User: What am I looking at, and how does the starting design sit?

Target, a Pipefishvirus minor tail protein: MTAFREALADHVSGRLAFGWMRPERSMTVEAREISGIDVTWSEGDQGTSDYGDEYTHLPELTVTVSLTDGTRVHADPGWCIENLLRQACGLEVNP

Starting minibinder, 94 residues: SYAERARRRLIEILRKVIELLENSEYPDDPVVRRFKRVLERSVRRLERARSDAEIERAVEDVIKLVPREFSRAVREARPSAPVFFDVFALVAAQ

Predicted complex (target, then binder):
């Protein structure tokens, strides 16, 4: 189990929005619970809400960590890039 | 030394990202150009460092700077945003 995977588990711990929908689920994520990592890009848009308010959604790159119980948690893309670089360079991952 | 190996590997990765940006659909987009300039300056800083202490400092500074500038670029990119997905994938594959 890689140092990055362990750091990622710590990184996403406490960020679980879905933990409250499953009261038996711990807020702490173990590295072995990570079943996948998905990176997606979404376009921004601009428009008017149903209530007439103007809005802008900026383009977004999202890192989604999937857990074995089906929970999905977002990780910070910048944090991921830093620690992927550290691992690739043989340096200690920085939680 | 660890410092020299880390520097060599980091330069190698940054140069691959620079090439990816140069070959992208919108290489002249201001966001892409700014991010590429950050990478180019980072490579030069890594190359100029001489002692192990200077190399370690340069590596740490670049490893903090590049992710910060990546995040900024992703937030600002249009229509160039897809290239930053490719940057993420390239780094993840290293």
């Amino acid at each position: 189990m890689t140092a990055f995977r362990e750091a990622l588990a710590d990184h996403v711990s406490g960020r679980l929005a879905f933990g409250w929908m499953r009261p038996e689920r711990s807020m702490t994520v173990e590295a072995r619970e990570i079943s996948g990592i998905d990176v997606t890009w979404s376009e921004g848009d601009q428009g008017t809400s149903d209530y007439g308010d103007e809005y802008t959604h900026l383009p977004e790159l999202t890192v989604t960590v999937s857990l074995t119980d089906g929970t999905r948690v977002h990780a910070d893309p910048g944090w991921c890039i830093e620690n992927l670089l550290r691992q690739a360079c043989g340096l200690e991952v920085n939680p | 030394s660890y410092a020299e190996r880390a520097r060599r590997r980091l330069i190698e990765i940054l140069r691959k990202v620079i090439e990816l940006l140069e070959n992208s659909e919108y290489p002249d987009d201001p966001v892409v150009r700014r991010f590429k300039r950050v990478l180019e300056r980072s490579v030069r800083r890594l190359e100029r460092a001489r002692s192990d202490a200077e190399i370690e400092r340069a590596v740490e500074d670049v490893i903090k700077l590049v992710p910060r500038e990546f995040s900024r670029a992703v937030r600002e990119a249009r229509p160039s945003a897809p290239v930053f997905f490719d940057v993420f994938a390239l780094v993840a594959a290293q």

Expert: The binder's first and third helices lie against a helical face of the target around Ile81, Leu85 and Cys89, with salt bridges to its Glu82 and Arg86. The fourth helix reaches target strand residues Val39, Trp41 and Leu61. All structures and outcomes here are computed, not measured. Edited residues are always the binder's, and the partners they touch are the target's.

User: The first trial is V91I/A92I. What happens?

Expert: Val91 packs against Ile81 and Leu85, while Ala92 grazes Leu84. Predicted affinity is essentially unchanged, so the start remains the reference. Ile91 adds Leu84, but binder Phe88 loses it, possibly an even trade.

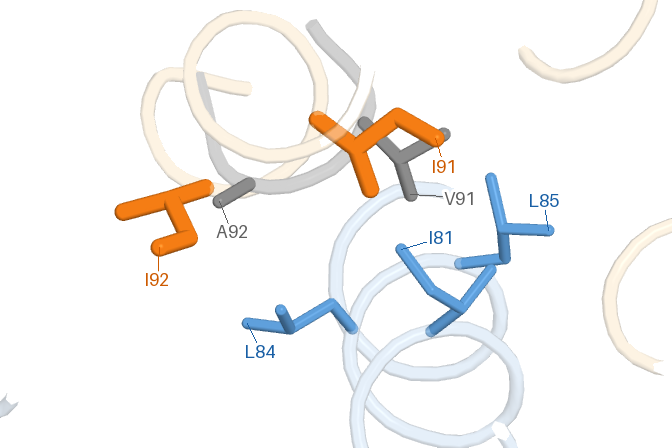
V91I/A92I by target Ile81, Leu84 and Leu85, with old side chains gray, new ones orange and target residues blue. Here and below, any dashes link polar atoms that lie close in one sampled model; the description keeps to bonds found in a majority of the models.

User: What about K64R/A81V?

Expert: Lys64 forms a salt bridge with Glu82, close to the like-charged Arg86, and Ala81 touches Trp41. The pair scores level with the reference. Val81 keeps Trp41 and Arg64 loses the bridge, which suggests that bridge is dispensable.

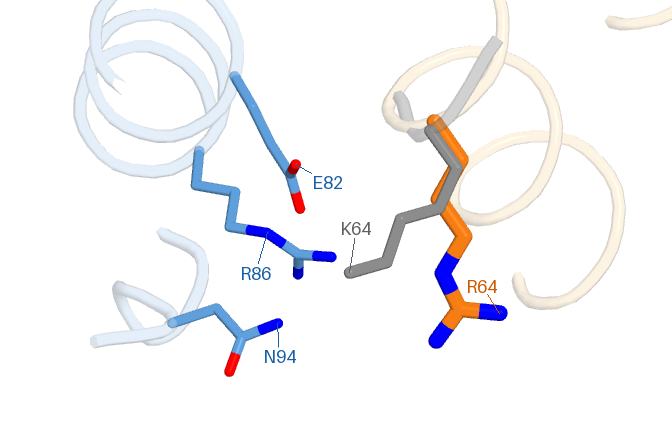
K64R near target Glu82, Arg86 and Asn94.

User: And A6W/I63K?

Expert: Ala6 rests on Leu91, and Ile63 on Arg86. Predicted affinity is far lower, and no reliable binding arrangement emerges. Tryptophan may be too bulky, or lysine may repel Arg86.

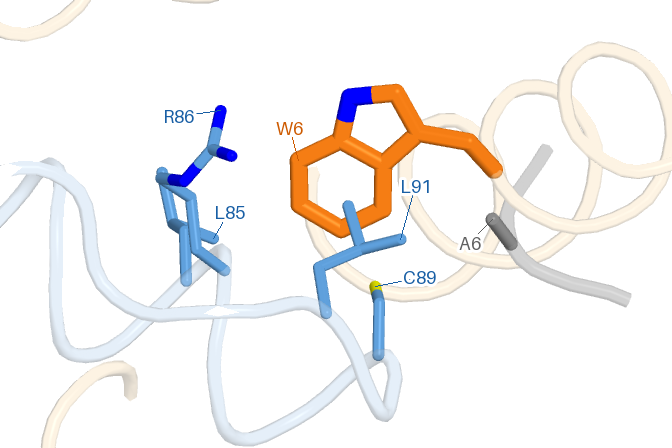
A6W with target Leu85, Arg86, Cys89 and Leu91.

User: How does R9E/F88P fare?

Expert: Arg9 lies against Cys89, and Phe88 nestles among Val39, Leu61, Val63, Cys80, Ile81 and Leu84. This scores far below the reference, with its placement uncertain. Proline removes the ring and disrupts helices, making it the likelier cause, though the charge reversal could contribute.

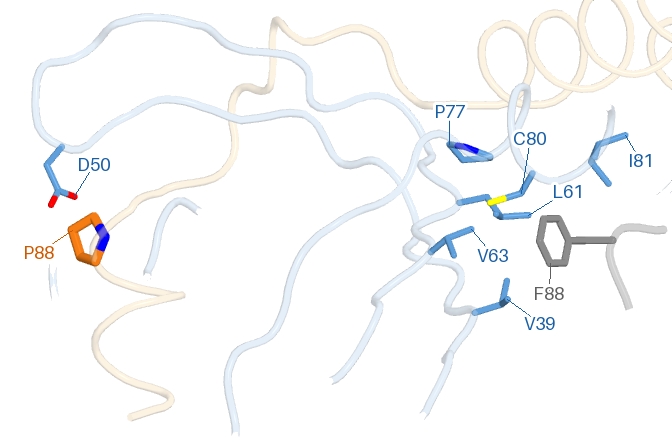
F88P, laid onto the earlier design's pose, among target Val39, Leu61, Val63, Cys80 and Ile81.

User: Next is I13F/R75I.

Expert: Ile13 contacts Leu85, while Arg75 only brushes Leu58 and Pro59. Predicted affinity is lower. Phe13 still meets Leu85, but binder Val91 loses it, so the ring may disturb the shared packing. Ile75 stays peripheral.

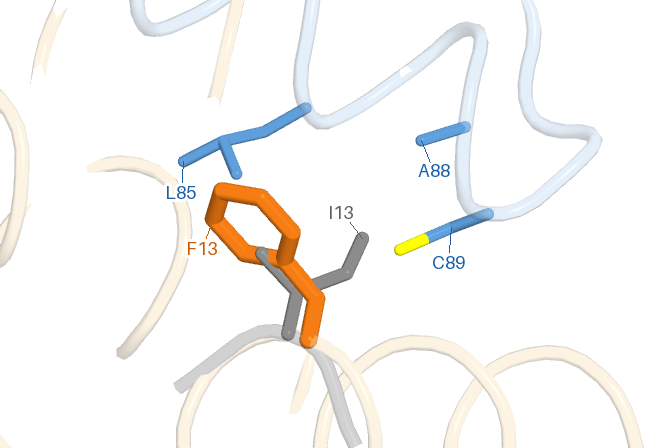
I13F beside target Leu85, Ala88 and Cys89.

User: What does R9M/A81Y do?

Expert: Arg9 sits on Cys89, and Ala81 on Trp41. The score hardly moves. Met9 keeps Cys89, so a long nonpolar chain seems adequate there. Tyr81, for all its size, only skims Trp41.

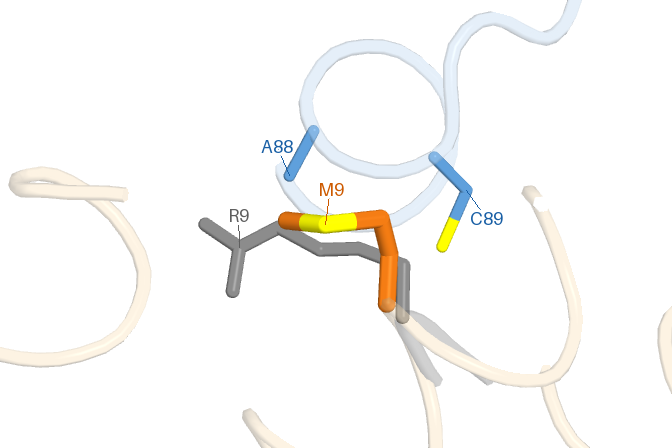
R9M near target Ala88 and Cys89.

User: And F70L/R75A?

Expert: Phe70 leans on Ile81, and Arg75 is marginal at Leu58 and Pro59. Predicted affinity holds steady. Leu70 retains Ile81 and Ala75 settles against Leu58, so neither the ring nor the charge appears essential here.

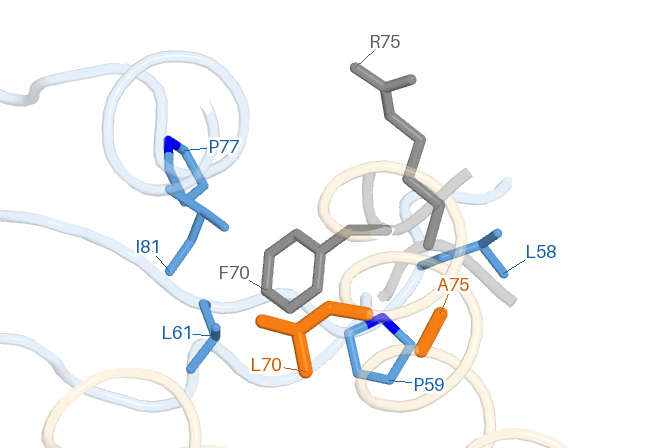
F70L/R75A with target Leu58, Pro59, Leu61, Pro77 and Ile81.

User: Suppose R75A comes with a different edit, as I63V/R75A?

Expert: Ile63 packs against Arg86, with Arg75 again at the fringe. This scores about even with the reference. Val63 keeps Arg86, so a smaller branched side chain apparently suffices. Ala75 has no lasting partner.

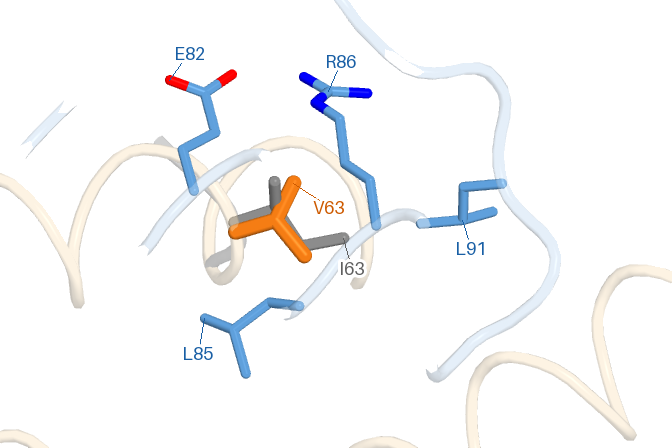
I63V near target Glu82, Leu85, Arg86 and Leu91.

User: What comes of A6F/I13L?

Expert: Ala6 touches Leu91, and Ile13 touches Leu85. The variant scores below the reference. Both replacements keep those partners, so the contacts leave the drop unexplained; added bulk at 6 or altered shape at 13 could matter.

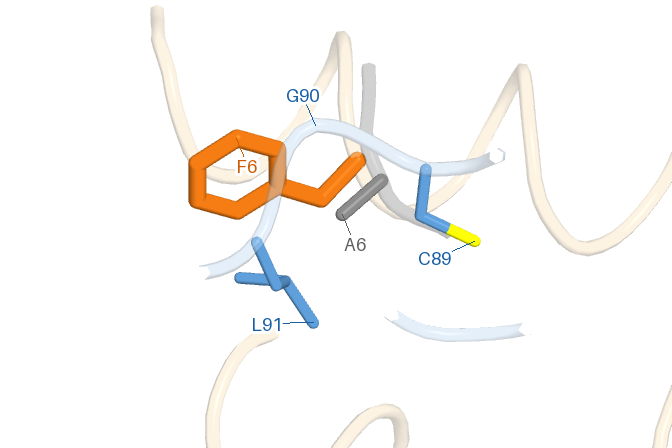
A6F beside target Cys89, Gly90 and Leu91.

User: How about A6L/V91Q?

Expert: Ala6 meets Leu91, while Val91 sits against Ile81 and Leu85. Predicted affinity comes out lower. Leu6 adds Cys89, but Gln91 makes no stable contact and binder Ile13 loses Leu85. A polar amide probably suits this greasy patch poorly, though Leu6 may share responsibility.

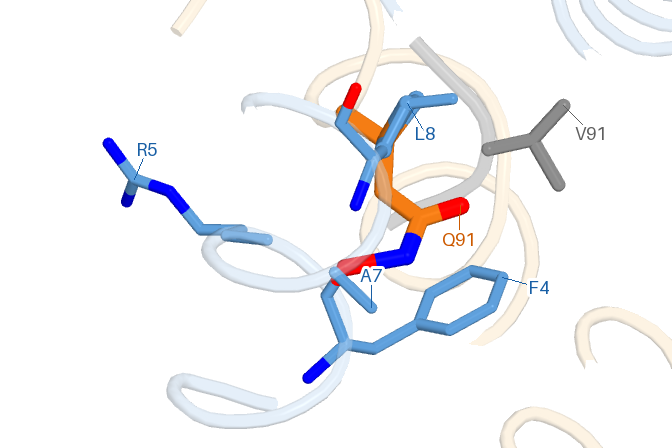
V91Q, with the old binder laid onto the new pose, and target Phe4, Arg5, Ala7 and Leu8.

User: What happens with A81L/F85H?

Expert: Ala81 contacts Trp41, and Phe85 contacts Val39. Predicted affinity is higher, and this becomes the reference. Leu81 spans Trp41, Pro59 and Glu60. His85 packs along Val39, Thr40 and Trp41 and hydrogen-bonds to the backbone of Val39. Fuller coverage of the strands plausibly helps, but neither edit can be credited alone.

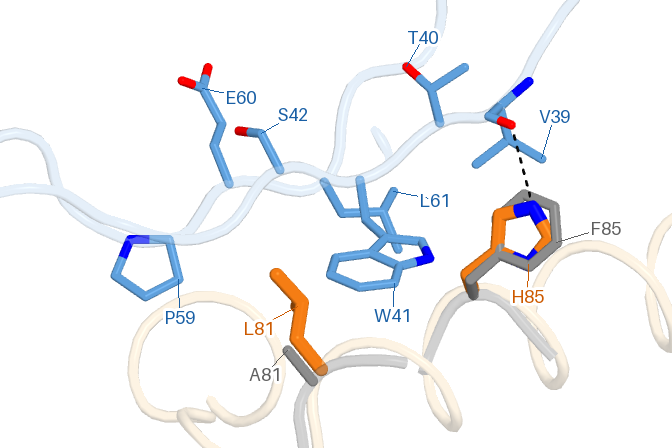
A81L/F85H against target Val39, Thr40, Trp41, Pro59 and Glu60.

User: From there, I13K/P67L?

Expert: Ile13 packs against Leu85, and Pro67 against Ile81 and Glu82. It scores below the new reference. Lys13 shifts to Ala88, Leu67 trades Ile81 for Gly78, and binder Phe88 also loses Ile81. Thinner nonpolar packing on the target helix is a likely cause.

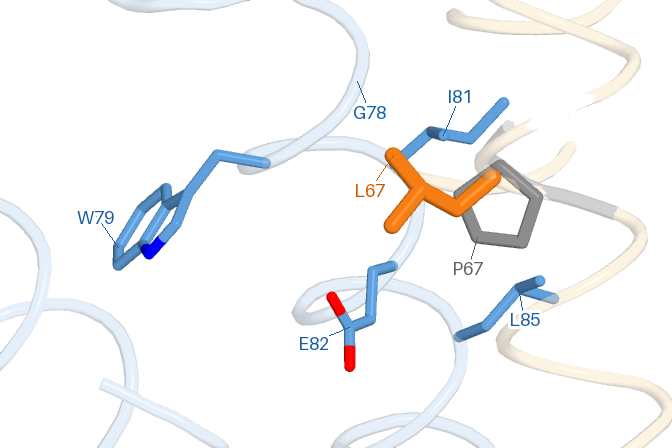
P67L with target Gly78, Trp79, Ile81, Glu82 and Leu85.

User: And V66M/H85V?

Expert: Val66 grazes Leu85, while His85 lines Val39 to Trp41 with its backbone hydrogen bond. There is no clear change in predicted affinity. Met66 now packs against Leu85, and Val85 touches Val39, Trp41 and Leu61. Either the hydrogen bond matters little or the new packing offsets its loss.

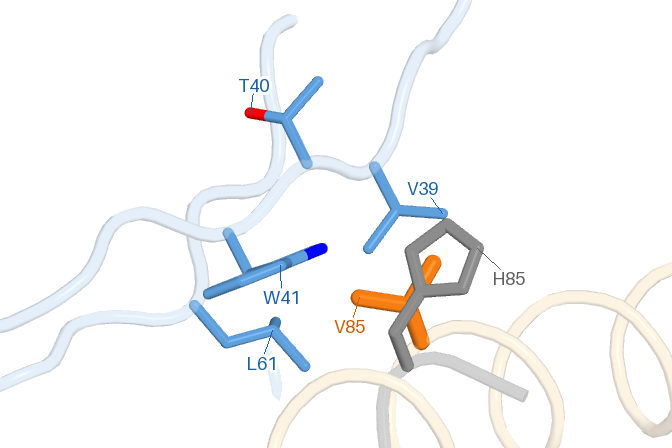
H85V beside target Val39, Thr40, Trp41 and Leu61.

User: What about E60S/R78G?

Expert: Binder Glu60 makes a salt bridge with Arg86, and Arg78, in a loop, rests on Pro59. The pair scores above the reference and replaces it, carrying A81L/F85H along. Neither new residue holds a target contact. Binder Phe70 gains Leu61, but it also does so in the first trial without benefit, so contacts don't explain the gain. Glycine may let the loop relax.

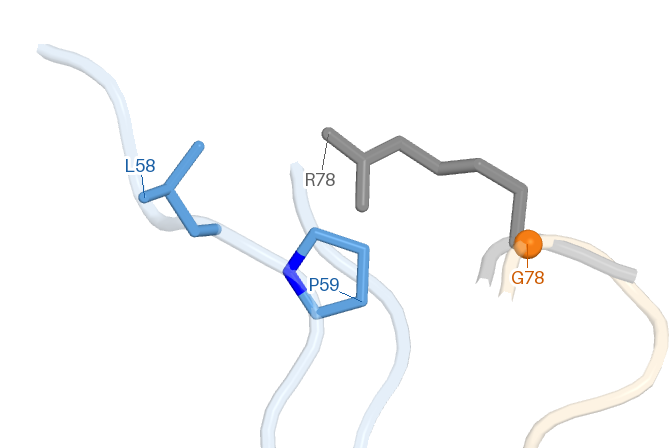
R78G near target Leu58 and Pro59.

User: How does F70L/V91F go?

Expert: Phe70 now bridges Leu61 and Ile81, and Val91 touches Ile81, Leu84 and Leu85. Predicted affinity is much lower. Leu70 loses Leu61, Phe91 loses Leu84, and binder His85 no longer packs against Val39. Since F70L is tolerated earlier, crowding by Phe91 is the stronger suspect, although the reference has changed since.

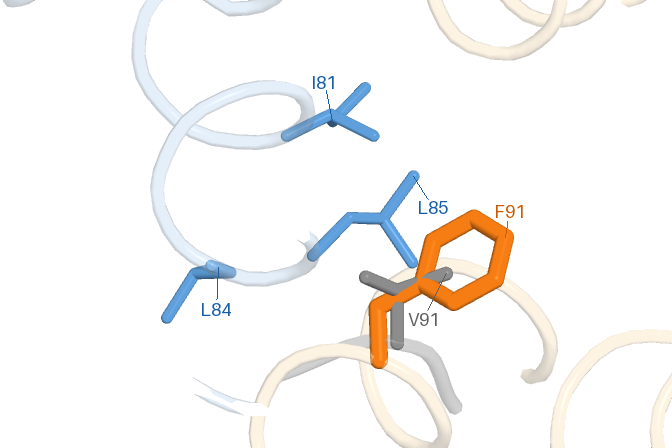
V91F against target Ile81, Leu84 and Leu85.

User: And F70W/V91I?

Expert: Again Phe70 covers Leu61 and Ile81, and Val91 covers Ile81, Leu84 and Leu85. This falls below the reference in score. Trp70 adds Pro77, but Ile91 keeps only Leu85. V91I looks harmless in the first trial, so the larger ring may be prying it away.

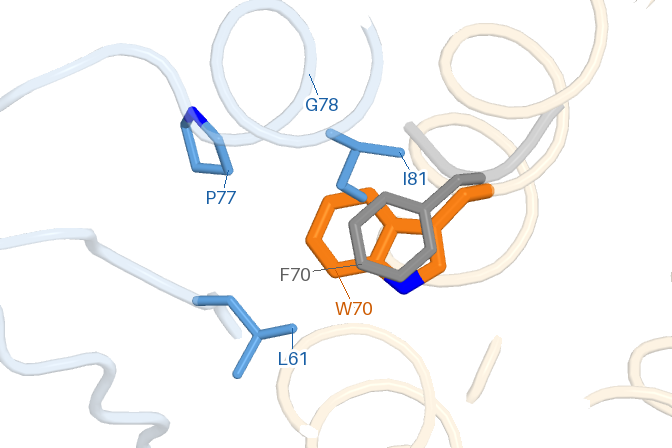
F70W with target Leu61, Pro77, Gly78 and Ile81.

User: What does A6V/S71T do?

Expert: Ala6 lies on Leu91, and Ser71 brushes Gly78. Predicted affinity is lower. Both contacts persist, but binder Ile13 loses Leu85 and binder Lys64 loses Glu82. Either added branch might nudge the helices out of position.

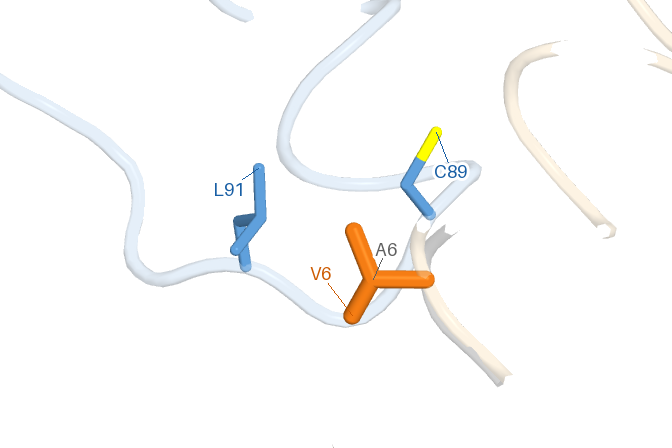
A6V near target Cys89 and Leu91.

User: Which design comes out best, and what does this target want?

Expert: The best carries E60S/R78G/A81L/F85H. It scores far above the start, with a confidently predicted interface.

Final sequence: SYAERARRRLIEILRKVIELLENSEYPDDPVVRRFKRVLERSVRRLERARSDAEIERAVSDVIKLVPREFSRAVREAGPSLPVFHDVFALVAAQ

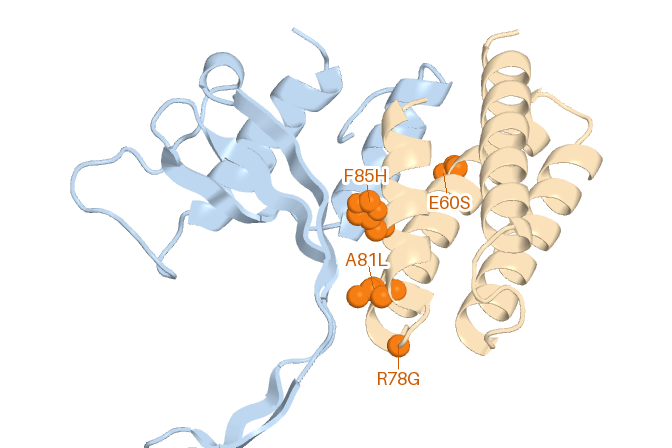
The final complex, target pale blue and binder pale orange, with side chains that differ from the start as orange spheres.

The predictions favor close-fitting nonpolar side chains along the target helix bearing Ile81, Leu84 and Leu85. On the binder, that means Ile13, Pro67, Phe70 and Val91, with Phe88 in the pocket between that helix and the strands. Position 63 accepts isoleucine or valine against target Arg86, and position 9 accepts arginine or methionine against target Cys89.

Over target Val39 to Trp41, they favor binder Leu81 with His85, though valine at 85 scores similarly alongside Met66. Binder Ser60 with Gly78 is favored too, and neither starting salt bridge seems essential.

They disfavor variants that enlarge binder Ala6, replace Ile13, or put lysine at 63, tryptophan at 70, proline at 88, or glutamine or phenylalanine at 91. These edits all come in pairs, so each warning is an inference.